Q: An arginine juts from a helix of bacterial acylphosphatase, our target, and the binder facing it is a nanobody.

The target sequence is: MAVKSYKAVIKGIVQGVNFRNFTKLEADRIGIKGYVRNTADGHVEAFLEGEEDLIREIVSIVHTGPLHSTVNEVKLYEQKNLSNFKDFKVIR

The starting nanobody is: QLQLVESGGGLVQAGGSLRLSCTASGSADDMGWFRQGPGKEREFVAVILIDTGRTYYVDSVKGRFTISRDNAKNTLYLQMNSLKSEDTAVYYCAAFRGSPPVRAYWGKGTRVTVSS

In silico complex, binder last:
Amino acid sequence: MAVKSYKAVIKGIVQGVNFRNFTKLEADRIGIKGYVRNTADGHVEAFLEGEEDLIREIVSIVHTGPLHSTVNEVKLYEQKNLSNFKDFKVIR
Amino acid sequence: QLQLVESGGGLVQAGGSLRLSCTASGSADDMGWFRQGPGKEREFVAVILIDTGRTYYVDSVKGRFTISRDNAKNTLYLQMNSLKSEDTAVYYCAAFRGSPPVRAYWGKGTRVTVSS
Repeated sequence: MAVKSYKAVIKGIVQGVNFRNFTKLEADRIGIKGYVRNTADGHVEAFLEGEEDLIREIVSIVHTGPLHSTVNEVKLYEQKNLSNFKDFKVIR
Repeated sequence: QLQLVESGGGLVQAGGSLRLSCTASGSADDMGWFRQGPGKEREFVAVILIDTGRTYYVDSVKGRFTISRDNAKNTLYLQMNSLKSEDTAVYYCAAFRGSPPVRAYWGKGTRVTVSS
């Protein structure tokens, strides 16, 4: 099973609703490395690095979101190169 | 559009068993179960990757719950054994299109109450 890296752009009512901490809890449980942050244009951006099936798992979960969030769209961009993250972090 | 219809919820004694079903109106790449307990966030329970049959579970249900799918009936199941009061929740069927998923579809939920 291949290790892959994806950038996810999560759109909806996703800032100010504890989305980043929700994502970190699930990433830590699953073993996904990377980071999550709020973007200036009102979205959440997550870098997700791990085994491909584990990425499918966390992206399925991200569509739920935490209480008071609404996820309208998740855009995915497979990265050419691995970043080799050692953990999963919440940024800004 | 993809429609999901859950069934099988109800009242059950702690230690008991219950089987949930979810019939989908069309195809999906992944399907799963999520639940929301009283006053809690919706949480992941289990997912099945339809192309490989691989399954993943939240730690609190491992060894007690089994997700499965009948391809011929386009029906997802959750067999819940050794039920505990903390399993009390509304259980939602979910279907996901894309790999990794870009679109999610949700059922209306079925209520499970575990009494002590």

What surrounds that arginine?

A: Target Arg56 forms salt bridges with binder Asp30 and Asp51, while binder Leu49 rests against it. Numbering runs sequentially along each chain, not by an antibody scheme. All structures and outcomes here are computed predictions, untested by experiment.

Q: Up, down or flat: how does the L49I variant affect binding?

A: Sharply down, by prediction. Binder Leu49 lies against target Asp53 and Arg56, and with isoleucine the model finds no reliable placement. Branching nearer the backbone may fit poorly in this design. The start remains the template, our best design so far.

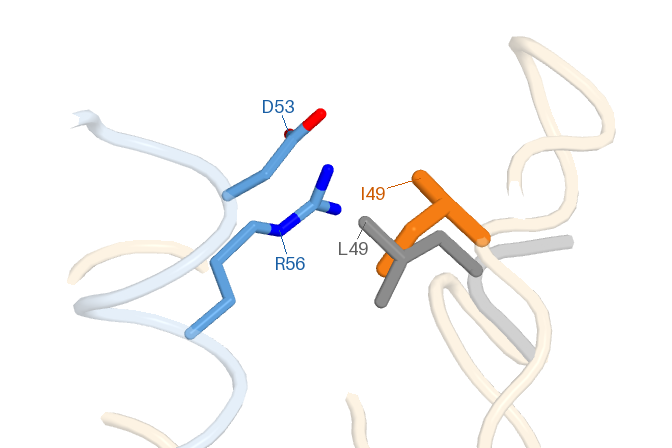
L49I beside target Asp53 and Arg56, with the old side chain gray, the new one orange and target residues blue. Dashes in these pictures mark polar contacts in a single prediction; the text counts only contacts that most of the models share.

Q: What happens to affinity when R54H and Y56V are introduced?

A: Predicted affinity falls. Binder Arg54 touches target Met1 and pairs with Asp53, while binder Tyr56 covers target Asp53, Leu54 and Glu57. The variant's docking is uncertain, and either the lost charge or the lost aromatic surface could be responsible.

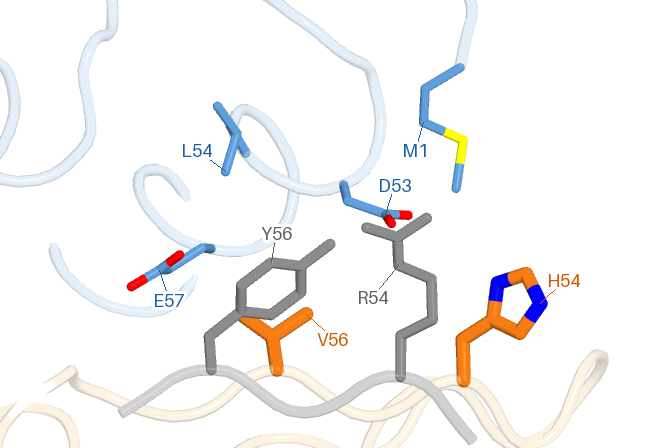
R54H and Y56V with target Met1, Asp53, Leu54 and Glu57.

Q: Tell me what V102L with R103K does to affinity.

A: It lowers predicted affinity greatly. Binder Val102 touches target Leu76, and binder Arg103 only grazes target His63. Both swaps are conservative, yet no dependable complex emerges, and those contacts don't explain why.

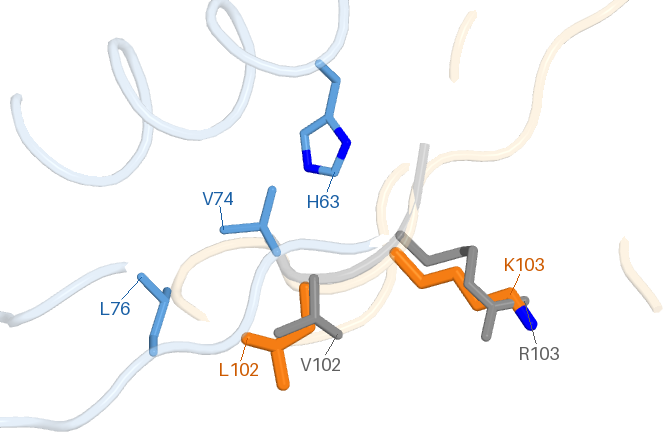
V102L and R103K with target His63, Val74 and Leu76.

Q: Gain, loss or no change from L49V?

A: A large predicted loss, with no trustworthy fit against target Asp53 and Arg56. Valine is shorter than leucine, but isoleucine also fares badly, so their shared early branching may matter more than size on this template.

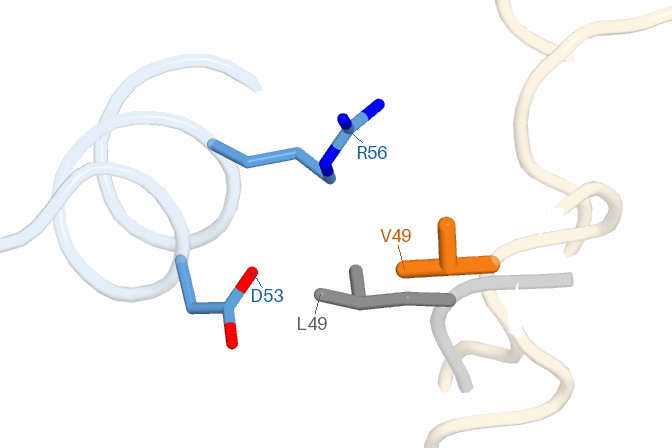
L49V beside target Asp53 and Arg56.

Q: Would Y56L with R103L make the binder better?

A: Probably not; it looks far worse, and the model cannot settle on a complex. The swaps remove the binder ring covering target Asp53, Leu54 and Glu57, and a charge near target His63. I suspect the ring, given its broader contact, but neither swap is isolated.

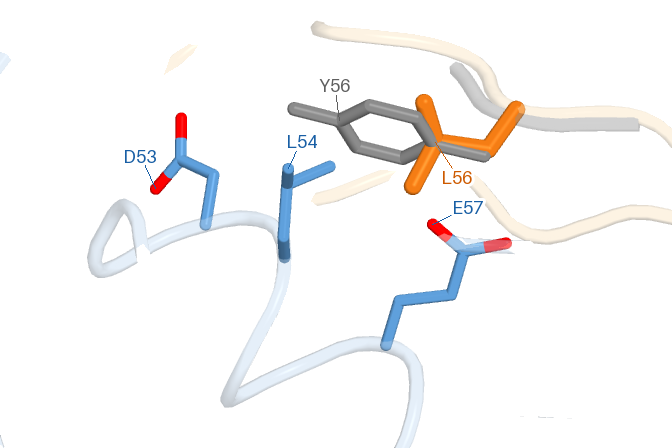
Y56L, laid onto the earlier design's pose, with target Asp53, Leu54 and Glu57.

Q: Up, down or flat for P100I with P101V?

A: Far up, in the prediction. Binder Pro100 nestles among target Tyr6, Ile55, Arg56, Val59 and Leu76, while binder Pro101 meets target Val59, Ser60 and His63. After the swaps, Ile100 makes a backbone-to-backbone hydrogen bond with target Leu76, and Val101 lies against target Glu73 and Lys75. Binder Val102 takes over the contact with target Val59 and the backbone hydrogen bond to His63, though binder Ser99 loses its bond to target Arg56.

Proline restricts the backbone and lacks an amide hydrogen, so replacing it plausibly lets the loop pair with the target's strand. The swaps share the credit, and this variant becomes the template.

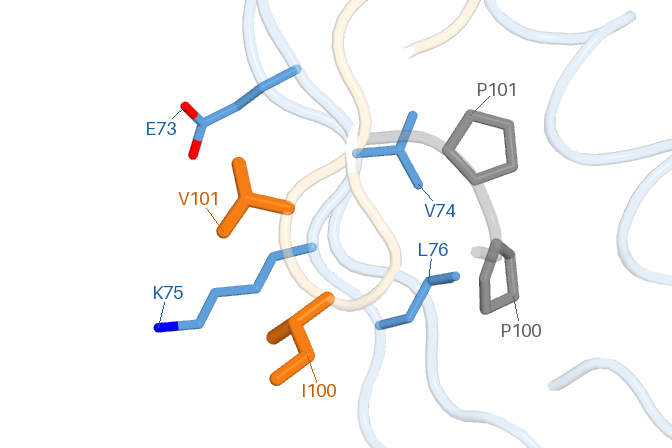
P100I and P101V, with the old binder laid onto the new pose, beside target Glu73, Val74, Lys75 and Leu76.

Q: What happens to affinity with L49T and V101A?

A: Predicted affinity falls steeply, and the binder's position becomes unclear. The smaller side chains may give up packing, at 49 against target Asp53 and Arg56, and at 101 against target Glu73 and Lys75.

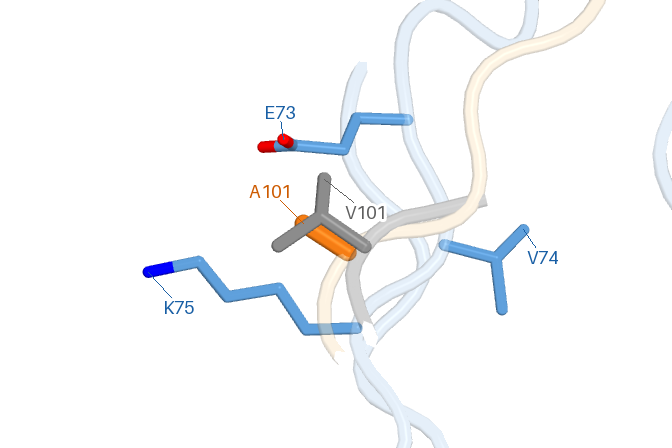
V101A with target Glu73, Val74 and Lys75.

Q: Tell me what D30S with L49I does to affinity.

A: It lowers it, in the model. Binder position 30 trades its salt bridge with target Arg56 for a hydrogen bond to target Ser60. Ile49 keeps leucine's partners, and binder Thr52 gains a hydrogen bond to target Asp53. The lost charge pair may outweigh these additions.

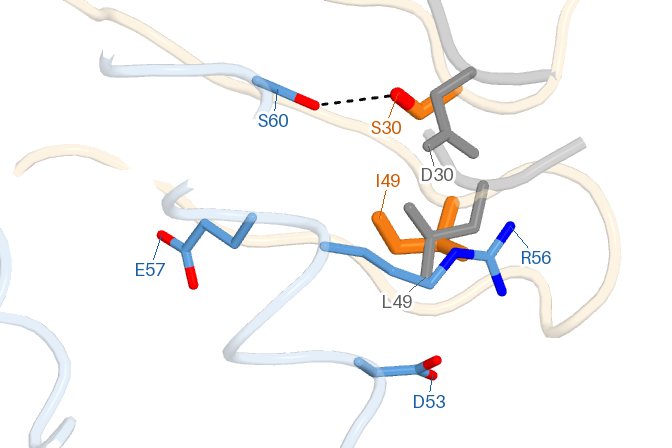
D30S and L49I with target Asp53, Arg56, Glu57 and Ser60.

Q: Gain, loss or no change from I100R with V102D?

A: A heavy predicted loss, with no credible docking. In the template, binder Ile100 and Val102 pair with the backbone of target Leu76 and Val74, and Val102 tucks against target Val59, His63 and Leu76. Burying aspartate there is probably costly, though the arginine may contribute.

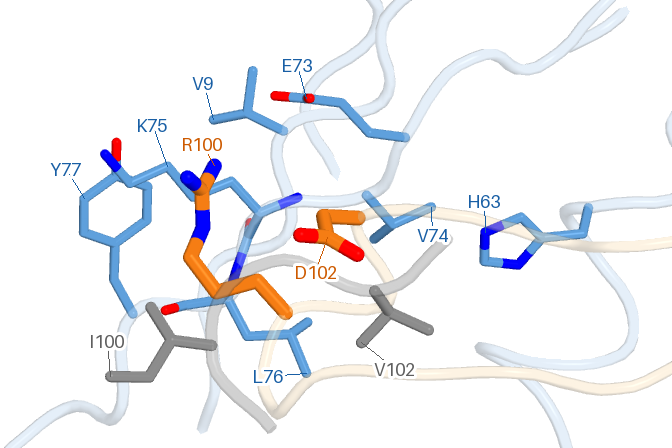
I100R and V102D, laid onto the earlier design's pose, with target His63 and the stretch from Glu73 to Tyr77.

Q: Would D51Q with V102H improve the binder?

A: Probably not; it looks much worse, with no reliable modelled complex. Glutamine lacks the charge that pairs binder Asp51 with target Arg56, and histidine puts a polar ring in valine's largely nonpolar niche. Either could hurt.

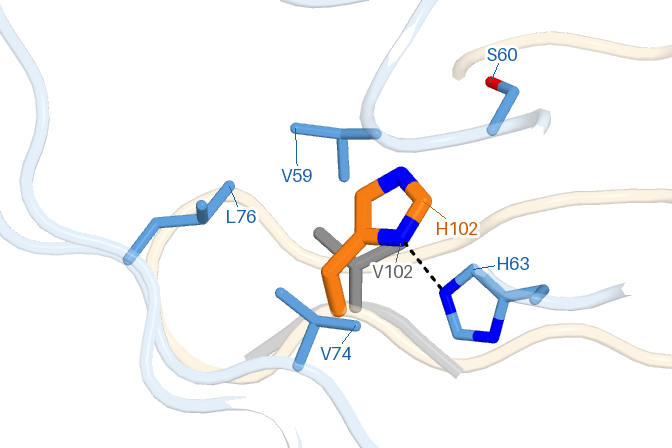
V102H with target Val59, Ser60, His63, Val74 and Leu76.

Q: Up, down or flat for L49I alone on the current template?

A: Up, by prediction, and it joins the template. Ile49 still leans on target Asp53 and Arg56, but new contacts appear nearby. The backbone of binder Asp29 hydrogen-bonds to target Arg56, binder Val47 meets target Glu57, and binder Thr52 hydrogen-bonds to target Asp53.

The same swap fares badly in the starting design, so its value seems to depend on the altered loop. This also points to D30S as the liability when those two swaps are combined.

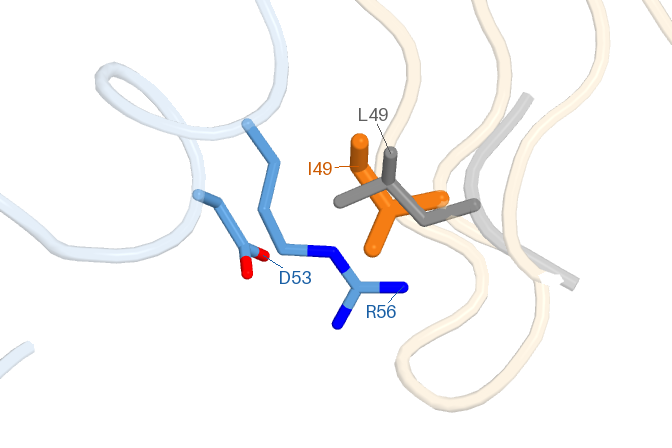
L49I with target Asp53 and Arg56.

Q: What happens to affinity when D30S and V102I go in?

A: Expected affinity falls a long way, leaving no clear binding arrangement. Serine cannot keep the salt bridge to target Arg56, and isoleucine may crowd target Val59, His63 and Leu76. This variant cannot separate those effects.

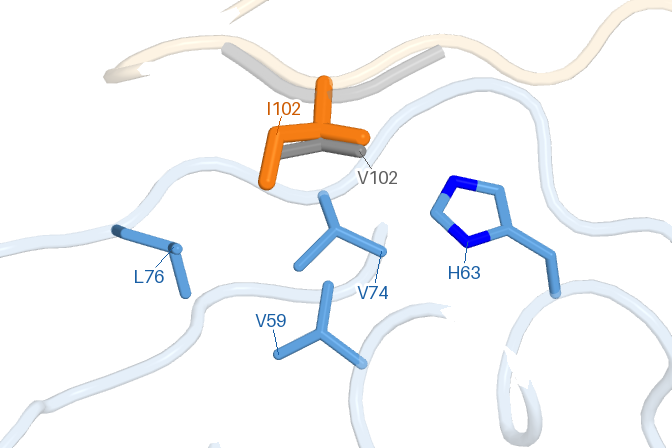
V102I with target Val59, His63, Val74 and Leu76.

Q: Tell me what V102F with R103W does.

A: It lowers computed affinity drastically, and the placement is unreliable. Phenylalanine may be too bulky for binder Val102's niche, while tryptophan removes the salt bridge that binder Arg103 makes with target Glu73 in this template.

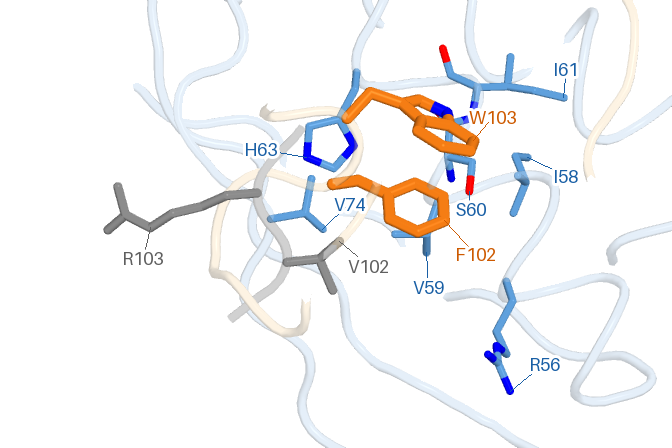
V102F and R103W, laid onto the earlier design's pose, with target residues including Val59, Ser60, His63 and Val74.

Q: Gain, loss or no change from I49A with R54K?

A: A major predicted loss, without a convincing complex. Alanine removes most of the side chain lying against target Asp53 and Arg56. Lysine keeps the charge but may not reproduce arginine's fit against target Met1 and Asp53.

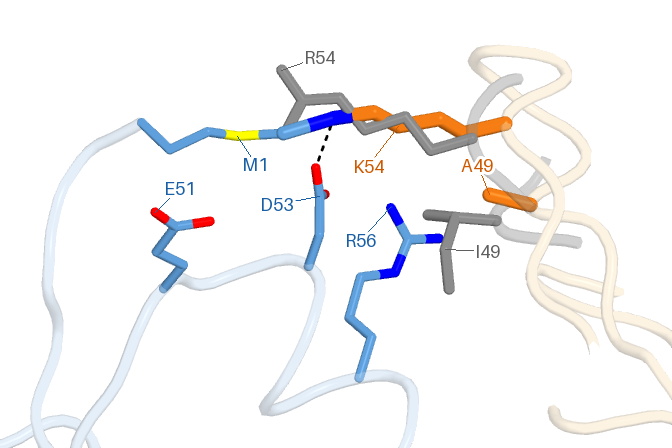
I49A and R54K with target Met1, Glu51, Asp53 and Arg56.

Q: Would Y56N make the binder better?

A: Probably not; it looks worse in the model. Asparagine touches and hydrogen-bonds to target Glu57 but gives up tyrosine's contact with target Asp53 and Leu54. Binder Thr52 also loses its bond to Asp53. Broad coverage of this helix seems worth more than the new polar contact.

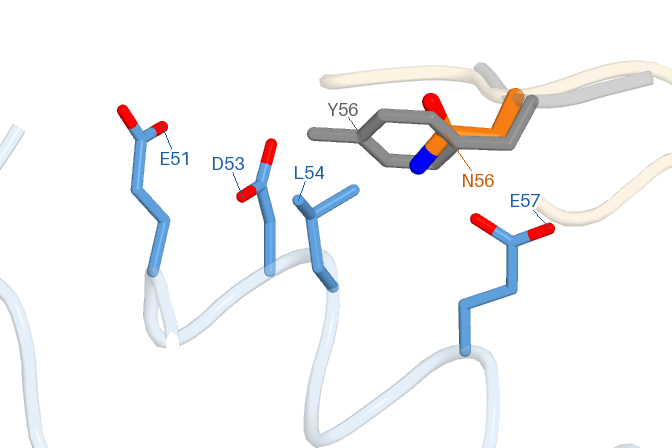
Y56N with target Glu51, Asp53, Leu54 and Glu57.

Q: Up, down or flat for V102M?

A: Far down, by prediction, with no dependable docking. Methionine is nonpolar like valine, so hydrophobicity alone appears insufficient. Its long, flexible chain may not fit between target Val59, His63 and Leu76.

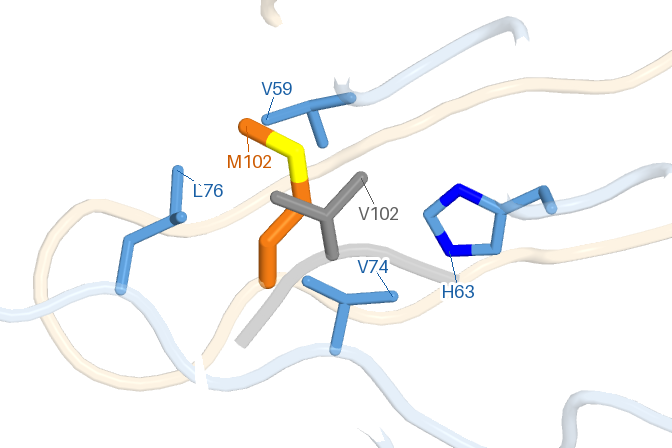
V102M with target Val59, His63, Val74 and Leu76.

Q: What happens to affinity with V102I alone?

A: Predicted affinity falls sharply, and the complex is again uncertain. Isoleucine keeps valine's branching and adds just one carbon. That suggests a tight space, where extra bulk could disrupt the binder's backbone hydrogen bonds to target His63 and Val74.

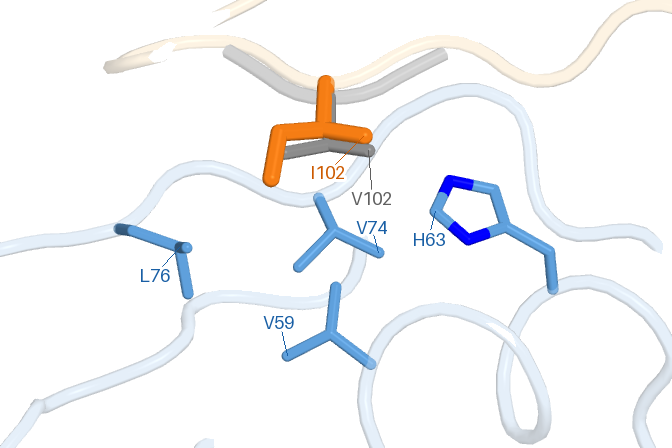
V102I beside target Val59, His63, Val74 and Leu76.

Q: Tell me what R54K alone does to affinity.

A: It lowers predicted affinity. Lysine retains the contact and salt bridge with target Asp53 but no longer touches target Met1. Arginine's longer, flat-ended side chain apparently supplies something beyond charge.

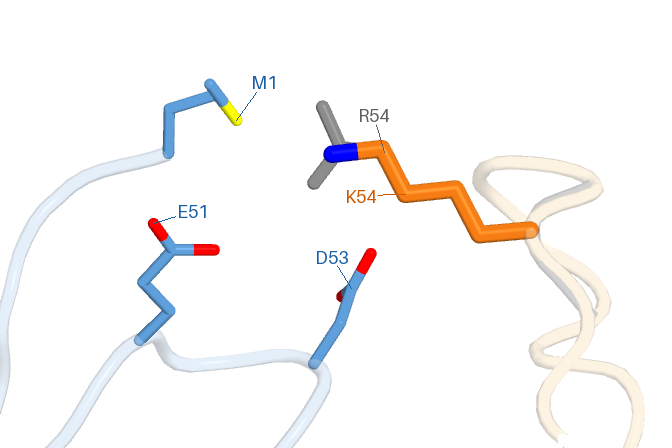
R54K with target Met1, Glu51 and Asp53.

Q: Which design ranks best overall?

A: The template carrying L49I, P100I and P101V. It ranks far above the start, and its interface is predicted with confidence.

Its sequence is: QLQLVESGGGLVQAGGSLRLSCTASGSADDMGWFRQGPGKEREFVAVIIIDTGRTYYVDSVKGRFTISRDNAKNTLYLQMNSLKSEDTAVYYCAAFRGSIVVRAYWGKGTRVTVSS

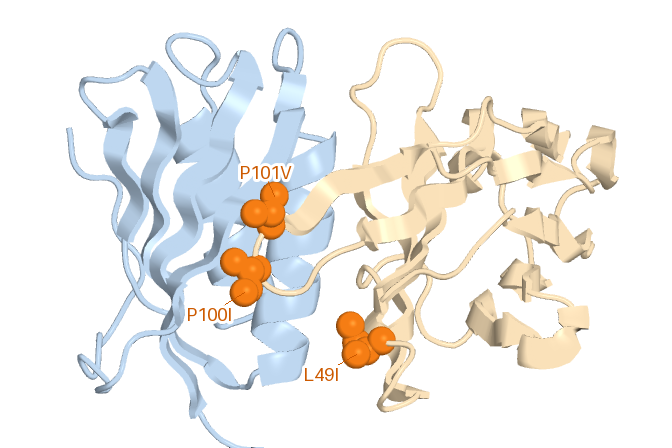
The whole final complex, with the target pale blue, the binder pale orange and side chains that differ from the start as orange spheres.

Q: What does this target want from a binder?

A: The predictions favor a loop that pairs its backbone with target Val74 and Leu76, with isoleucine and valine preferred together over prolines at binder positions 100 and 101. Position 102 suits a compact valine against target Val59, His63 and Leu76, and binder Arg103 adds a salt bridge to target Glu73.

Along the helix, they favor acidic side chains at binder 30 and 51 around target Arg56, arginine at 54 opposite target Asp53, and tyrosine's broad ring at 56. Position 49 suits isoleucine with the altered loop, but leucine with the original. Binder Phe34, Phe44, Phe96 and Trp106 supply further aromatic packing, though no variant probes them.

The predictions argue against enlarging binder Val102, shrinking position 49, or trading the charge at 30 or the ring at 56 for a small hydrogen-bonding group. The case for binder Asp51 and Arg103 is less certain, since they change only alongside other residues.